The target was a glycosyl transferase from Acetobacter.

Target sequence: MTVAQFPPLWQAFDPVWYRQEYKDVLGDAATLPDEDLAIWYQSQGAFSGHSPNRYFDEEWYRRNCREAQEALASGQYRSGFEHYCQIGFKTQSPHYLFSERYYTTRFADANAQALASQGFANGYDHYLRVGDQEKRSGHLFFNPDVYLQNCPAEASDEPLPPFRQFLHTDRTLPNHVVLSEHFNPEWYARMNPNAVMMVEYGYMPNVLYQFLADFTPNGF

Starting minibinder sequence: FDEELISELAEIVLEERLTFKEVKEYIRKNYPDLDEKQVTELANNVSSKVAMQDPALLEELID

A model of the two together, with the target as the first chain:
């Protein structure tokens, strides 16, 4: 069976999310029709480092993909998202808690050959459409069982799978929210006061993000 | 938990190449007065320290 007819979930501009996420900087652009807001994103927001949807983190990608940094500096691409969609999606990670390498090497049914035969664009495409529902981990520091212990799924008829539920939460995570048995944010904050300062000054959304930005630029 | 204890256990994990389950078993055996919440918290802190020092090894040991 092939699913090649659907574009990856990470590829679509999300105007509803975008308006809310960037409400403090959009000004009059926030009132544009969705099609015009998509054009505004392409010409203004993408240049300014805005993400197009909740699945792709522009600032993370720019920080952690050297090839994208070089391509942006030379003017070859307008944004990390453009680079990811054209080239990087095969090997690079689009979000701090998803690793393309980790996912595609850990699950044999999601290696490159399996992905191609089933029509998935990359591991992230498979993860968002299949693996998340199966409660797979896409990253060493995101364990869906640990996450759900701290943030139980809504008691509803159609709950989101764990990673998608996480993506609908505020990026500013309190230090008591544990996502993995391998990282205690409260402990890390006590041991690394500079990380706390970076989060308080708004440079990083949480201390796990800061840890990953410093220690694993392209390998998690 | 005392940072000296966390560091000592992290060294054991790095030398003995212990999985998270094995770390918890080691803590239960060597610190029998701790309850399961305390065992899990200590193991979590130890694993956090290992992650700061050698994340590639930690990834090897998750199964």
């Amino acid at each position: 069976m092939t699913v090649a007819q659907f574009p990856p979930l990470w590829q679509a501009f999300d105007p509803v999310w975008y308006r809310q996420e960037y409400k403090d900087v959009l000004g009059d652009a926030a009132t544009l029709p969705d099609e015009d807001l998509a054009i505004w994103y392409q010409s203004q927001g993408a240049f300014s480092g805005h993400s197009p949807n909740r699945y792709f983190d522009e600032e993370w990608y720019r920080r952690n993909c050297r090839e994208a940094q070089e391509a942006l500096a030379s003017g070859q691409y307008r944004s990390g998202f453009e680079h990811y969609c054209q080239i990087g999606f095969k090997t690079q990670s689009p979000h701090y808690l998803f690793s393309e390498r980790y996912y595609t090497t850990r699950f044999a049914d999601a290696n490159a050959q399996a992905l191609a035969s089933q029509g998935f664009a990359n591991g992230y495409d498979h993860y968002l459409r299949v693996g998340d529902q199966e409660k797979r981990s896409g990253h060493l520091f995101f364990n869906p069982d640990v996450y759900l212990q701290n943030c139980p799924a809504e008691a509803s008829d159609e709950p989101l799978p764990p990673f998608r539920q996480f993506l609908h939460t505020d990026r500013t995570l309190p230090n008591h929210v544990v996502l993995s048995e391998h990282f205690n944010p409260e402990w890390y904050a006590r041991m690394n006061p500079n990380a706390v300062m970076m989060v308080e000054y708004g440079y990083m959304p949480n201390v796990l993000y800061q840890f990953l930005a410093d220690f694993t630029p392209n390998g998690f | 938990f005392d940072e000296e204890l966390i560091s000592e256990l992290a060294e054991i994990v790095l030398e003995e190449r212990l999985t998270f389950k094995e770390v918890k078993e080691y803590i239960r055996k060597n610190y029998p007065d701790l309850d399961e919440k305390q065992v899990t918290e200590l193991a979590n802190n130890v694993s956090s320290k290992v992650a700061m020092q050698d994340p590639a090894l930690l990834e090897e040991l998750i199964d």

All structures, gains and losses described here were computed rather than measured.

## Leu58Tyr

Tyrosine replaced Leu58 in the binder's fourth helix, which lay against target Leu140 and His182. In this variant, predicted recognition of the target was far poorer. No reliable bound arrangement emerged, perhaps because the site could not accommodate a larger, hydroxyl-bearing ring.

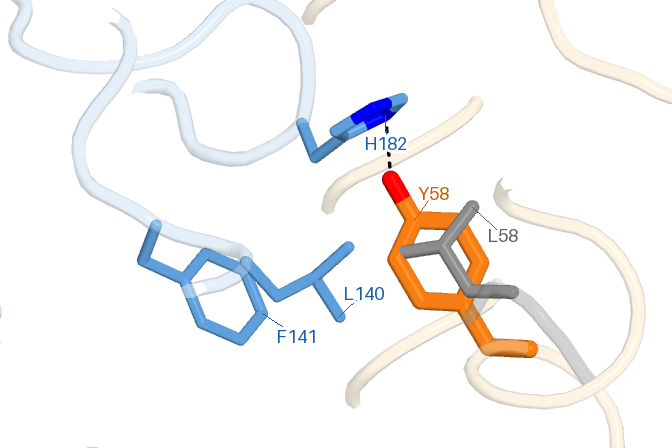
Leu58Tyr, with the old side chain in gray, the new in orange, and target Leu140, Phe141 and His182 in blue. Here and below, any dashes link polar atoms that lie close in one sampled model; the text counts only contacts that most of the models share.

## Glu59Phe

Binder Glu59, in the same helix, formed a salt bridge with target Arg101 and touched Tyr102. Its replacement by phenylalanine was predicted to weaken binding greatly. The variant could not be placed with confidence; an uncharged ring presumably offered too little in exchange for the ion pair.

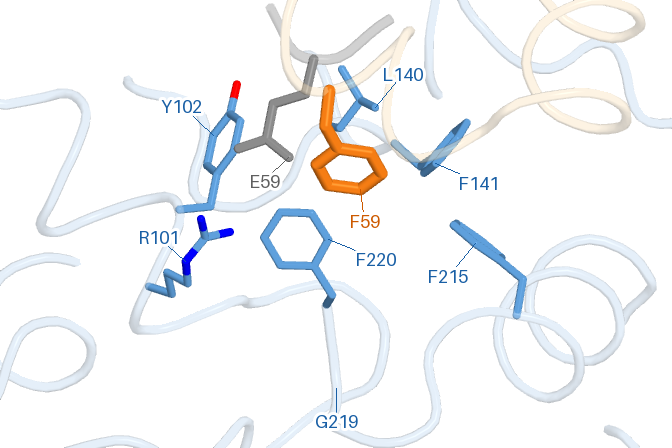
Glu59Phe near target Arg101, Tyr102 and Phe220.

## Ser48Thr

Threonine replaced Ser48 in the binder's third helix, which hydrogen-bonded to the backbone of target Asn184 and rested on Trp187. The variant was modelled as a stronger binder and became the incumbent, the best design so far.

Thr48 kept both interactions and also reached target Phe183 and Tyr188, although binder Glu3 lost its hydrogen bond to target Trp187. The added methyl group probably filled space among the aromatic rings while the hydroxyl retained its polar role.

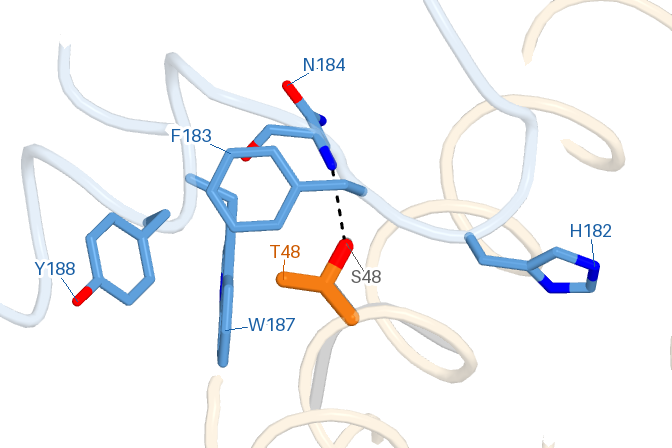
Ser48Thr among target Phe183, Asn184, Trp187 and Tyr188.

## Phe20Lys

Phe20, in the binder's second helix, leaned on target Glu181 and His182. In the Phe20Lys variant, predicted recognition was poorer than the incumbent's. The lysine hydrogen-bonded to the backbone of Glu181 without forming a salt bridge, and binder Asn44 lost its own bond to that backbone. Trading one hydrogen bond for another apparently left the lost ring packing uncompensated.

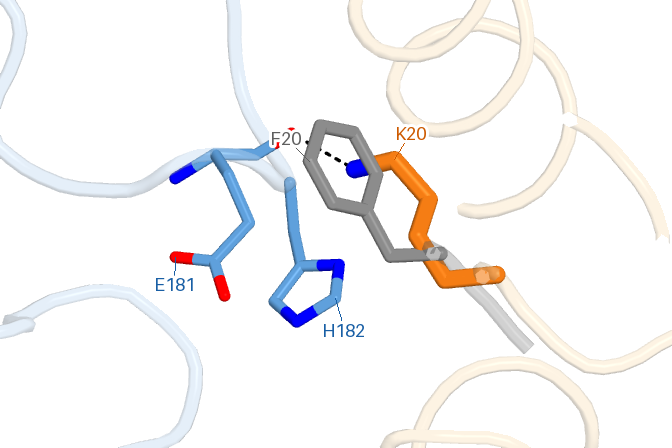
Phe20Lys beside target Glu181 and His182.

## Asn45Leu and Ser47Thr

In the binder's third helix, Asn45 hydrogen-bonded to target Asn184 and touched Trp187, while Ser47 lay against target His182 and hydrogen-bonded to it. Together, Asn45Leu and Ser47Thr were predicted to weaken binding sharply.

Leu45 touched the same partners without the hydrogen bond, and Thr47 bonded to the backbone of target Glu181 instead. Binder Asn44 gained packing and a hydrogen bond with target Asn184, while binder Glu59 lost its packing against target Tyr102. The rearranged polar network may have fitted less well, but neither replacement could be blamed alone.

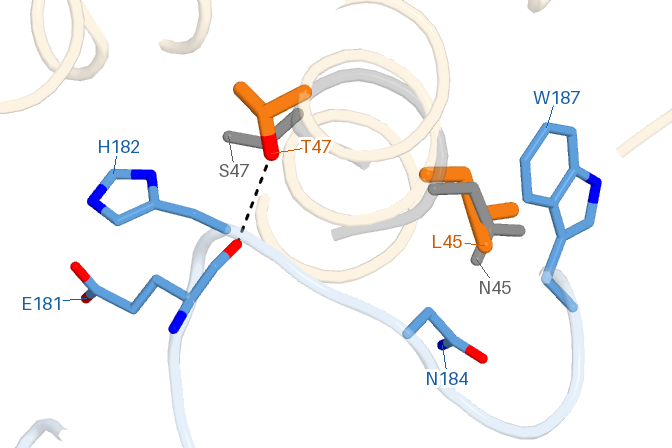
Asn45Leu and Ser47Thr with target Glu181, His182, Asn184 and Trp187.

## Pro55Asn

Asparagine replaced Pro55, which sat in the binder's fourth helix against target Phe220. Relative to the incumbent, the variant was computed to be a much weaker binder. It had no dependable placement on the target, plausibly because a polar amide was costly to bury against an aromatic surface.

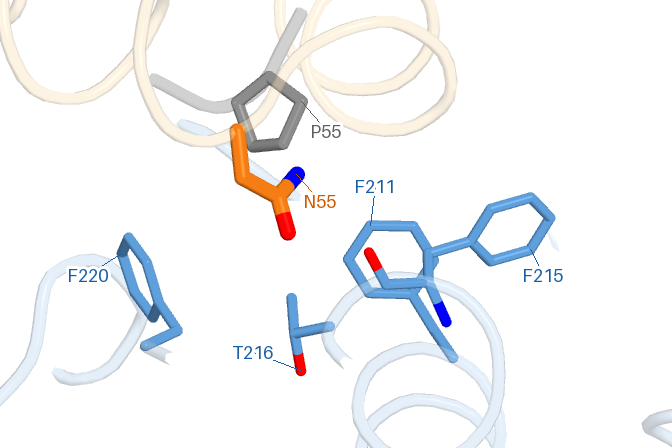
Pro55Asn facing target Phe211, Phe215 and Phe220.

## Glu3Trp and Glu59Tyr

Glu3, in the binder's first helix, only grazed target Trp187 and Met191, whereas binder Glu59 paired with target Arg101 and touched Tyr102. In the variant combining Glu3Trp and Glu59Tyr, predicted recognition was far poorer.

Trp3 found no lasting partner, and Tyr59 kept only the contact with Tyr102. Loss of the salt bridge was a likely cause, consistent with Glu59Phe, though the two replacements were not separated.

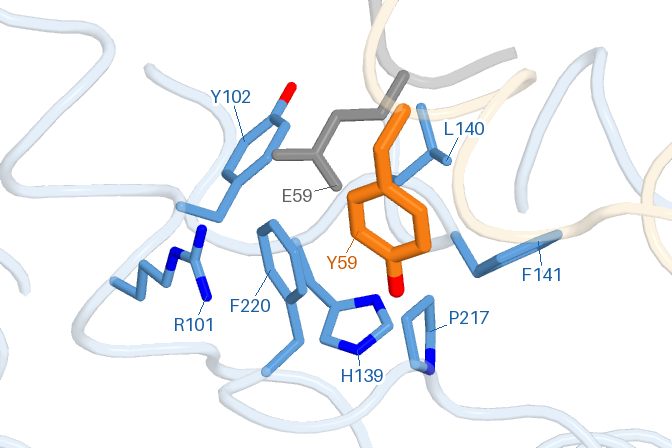
Glu59Tyr near target Arg101, Tyr102 and Leu140.

## Glu59Lys

Glu59Lys reversed the charge of the binder residue that engaged target Arg101 and Tyr102. The expected effect was a large loss of binding. No trustworthy complex resulted, and repulsion from Arg101 was a reasonable suspect. Taken with the aromatic replacements, this suggested that the position needed its negative charge.

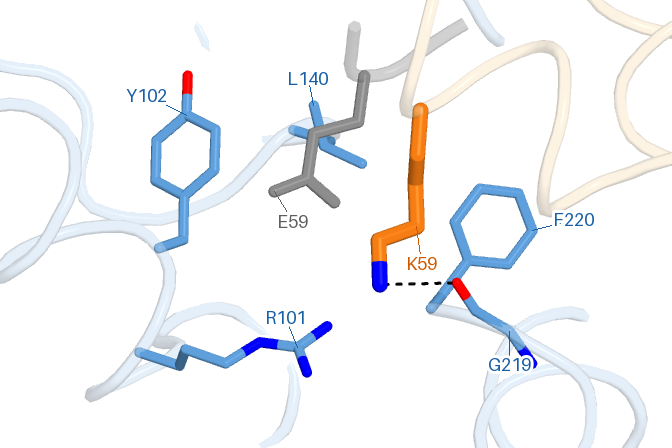
Glu59Lys beside target Arg101 and Tyr102.

## Thr48Asn and Met52Leu

Thr48 and Met52, in the binder's third helix, both contacted target Trp187 and Tyr188; Thr48 also met Phe183 and bonded to the Asn184 backbone. With Thr48Asn and Met52Leu, the design was modelled as a far weaker binder than the incumbent. Its position on the target was uncertain. Either the more polar asparagine or the branched, less flexible leucine could have fitted the aromatic patch poorly.

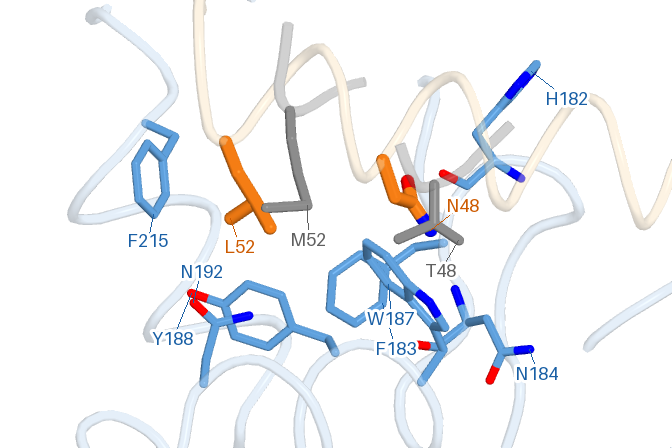
Thr48Asn and Met52Leu with target Phe183, Asn184, Trp187 and Tyr188.

## Ile62Leu

Ile62, in the binder's terminal loop, nestled against target Tyr102, Arg106 and Leu140. In the Ile62Leu variant, computed recognition was much poorer. Leucine retained Tyr102 and Leu140 but lost Arg106, and binder Glu59 no longer rested on Tyr102. Since the two side chains are isomers, shape was the likely cause, although these modest contact changes did not fully explain so large an effect.

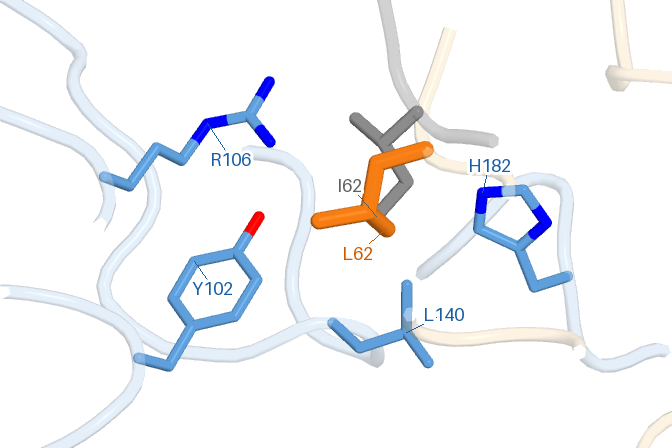
Ile62Leu among target Tyr102, Arg106 and Leu140.

## Thr48Tyr and Leu58Arg

Tyrosine replaced binder Thr48, which bonded to the target's Asn184 backbone amid Phe183, Trp187 and Tyr188, and arginine replaced binder Leu58, which touched target Leu140 and His182. The pair was predicted to weaken binding severely. No convincing bound structure was obtained. Crowding at position 48, a charge beside nonpolar Leu140, or both may have been responsible.

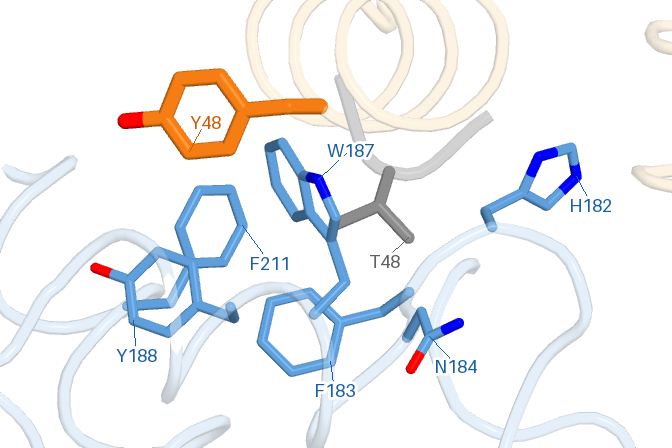
Thr48Tyr near target Phe183, Trp187 and Tyr188.

## Ile62Glu

Glutamate replaced binder Ile62, the loop residue in contact with target Tyr102, Arg106 and Leu140. The variant was predicted to be a stronger binder and became the incumbent, carrying Ser48Thr with it.

Glu62 still lay against Arg106 and Leu140, formed a salt bridge with Arg106, and hydrogen-bonded to Tyr102 and, through its own backbone, to Arg106. Binder Glu3 also regained its bond to target Trp187 and settled against Met191. Where leucine had lost the arginine, glutamate complemented its charge, which probably outweighed repulsion from nearby target Glu181.

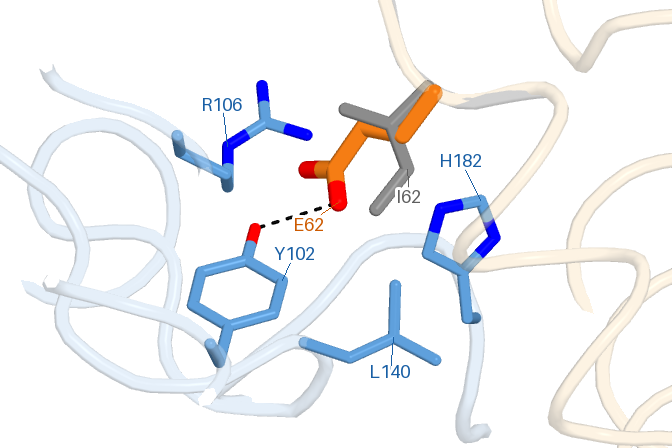
Ile62Glu with target Tyr102, Arg106 and Leu140.

## Lys49Leu and Pro55Ile

Lys49, in the binder's third helix, lay along target Trp187, and binder Pro55 touched target Phe220. In the variant combining Lys49Leu and Pro55Ile, predicted recognition was better, and both replacements passed into the incumbent.

Leu49 kept the Trp187 contact, while Ile55 reached target Phe141, Phe211 and Phe215 as well as Phe220. Binder Leu58 lost contact with target Leu140, and the backbone of binder Glu62 lost its bond to target Arg106. Fuller nonpolar coverage of the phenylalanine cluster was a plausible explanation for the gain, but neither replacement was tested alone.

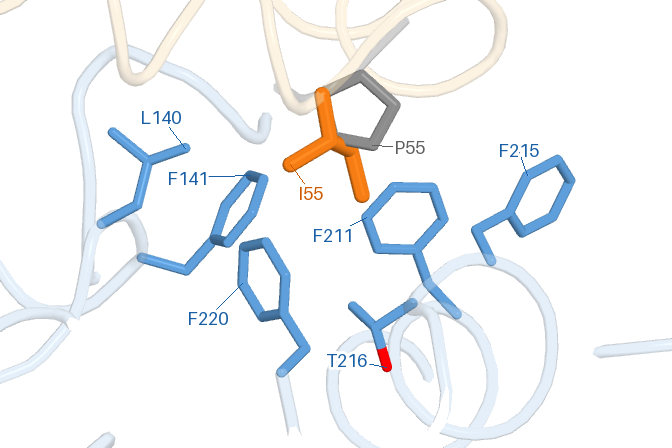
Pro55Ile among target Phe141, Phe211, Phe215 and Phe220.

## Ala51His

Ala51, in the binder's third helix, abutted target Phe141. Its replacement by histidine was computed to weaken binding greatly. The variant had no well-defined position on the target, possibly because a space suited to a methyl group could not admit a polar ring.

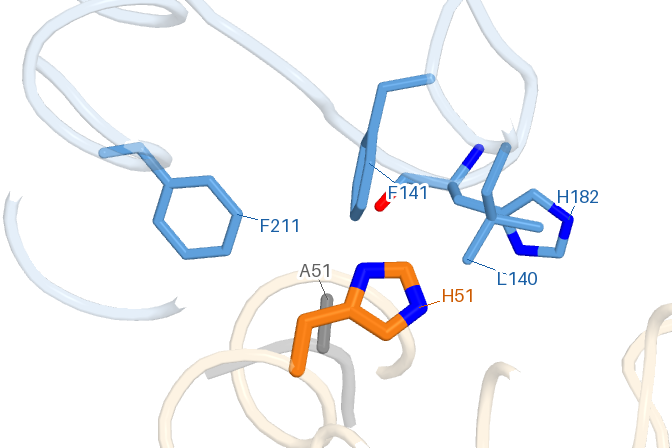
Ala51His beside target Phe141, His182 and Phe211.

## Asn45Phe and Glu62Ile

Phenylalanine replaced binder Asn45, which bonded to target Asn184 and touched Trp187. Isoleucine was also restored in place of binder Glu62, which paired with target Arg106 and touched Leu140. The variant was modelled as a far weaker binder than the incumbent, with no reliable bound geometry. Both replacements removed groups that had made polar interactions, and the earlier gain from Ile62Glu suggested that the reversion contributed.

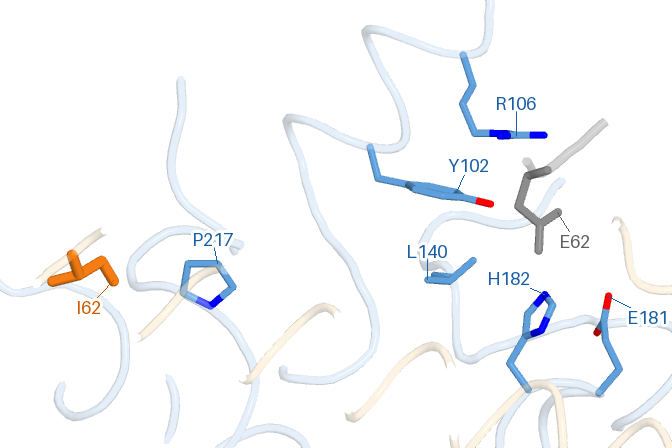
Glu62Ile near target Tyr102, Arg106 and Leu140, with the variant laid onto the earlier design's pose.

## What the predictions favored

The best design carried Ser48Thr, Lys49Leu, Pro55Ile and Ile62Glu. It was predicted to bind far better than the starting design, through a confidently modelled interface.

Final sequence: FDEELISELAEIVLEERLTFKEVKEYIRKNYPDLDEKQVTELANNVSTLVAMQDIALLEELED

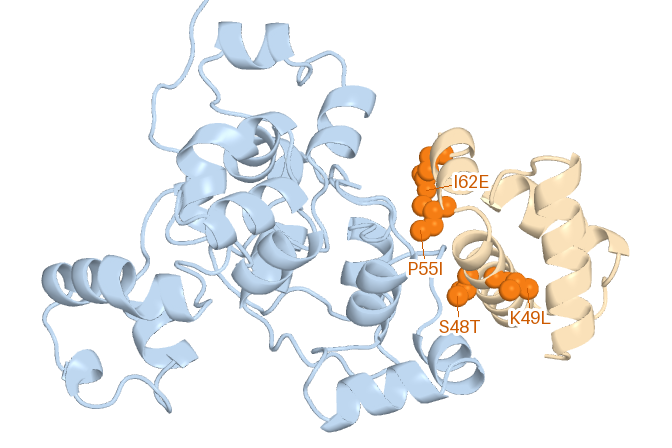
The final complex, with the target in pale blue, the binder in pale orange and side chains differing from the start as orange spheres.

The predictions favored aliphatic binder side chains over the target's aromatic surface: Ile55 in the phenylalanine cluster, Met52 against Trp187, Tyr188, Phe211 and Phe215, Leu49 and Ile6 on Trp187, Leu58 on His182, and a small Ala51 at Phe141. Threonine suited position 48, where it combined packing with a hydrogen bond.

Around this core, they favored acidic binder residues at 59 and 62, opposite target Arg101 and Arg106. They also favored keeping the ring of binder Phe20 and the hydrogen bonds from binder Asn44, Asn45 and Ser47 to target Glu181, Asn184 and His182, respectively.

The predictions argued against larger residues at binder positions 51 and 58, a polar amide at 55, lysine at 20, leucine at 62 and loss of the acid at 59. Nonpolar residues at 45 and asparagine or tyrosine at 48 also appeared best avoided, although that evidence came only from paired replacements.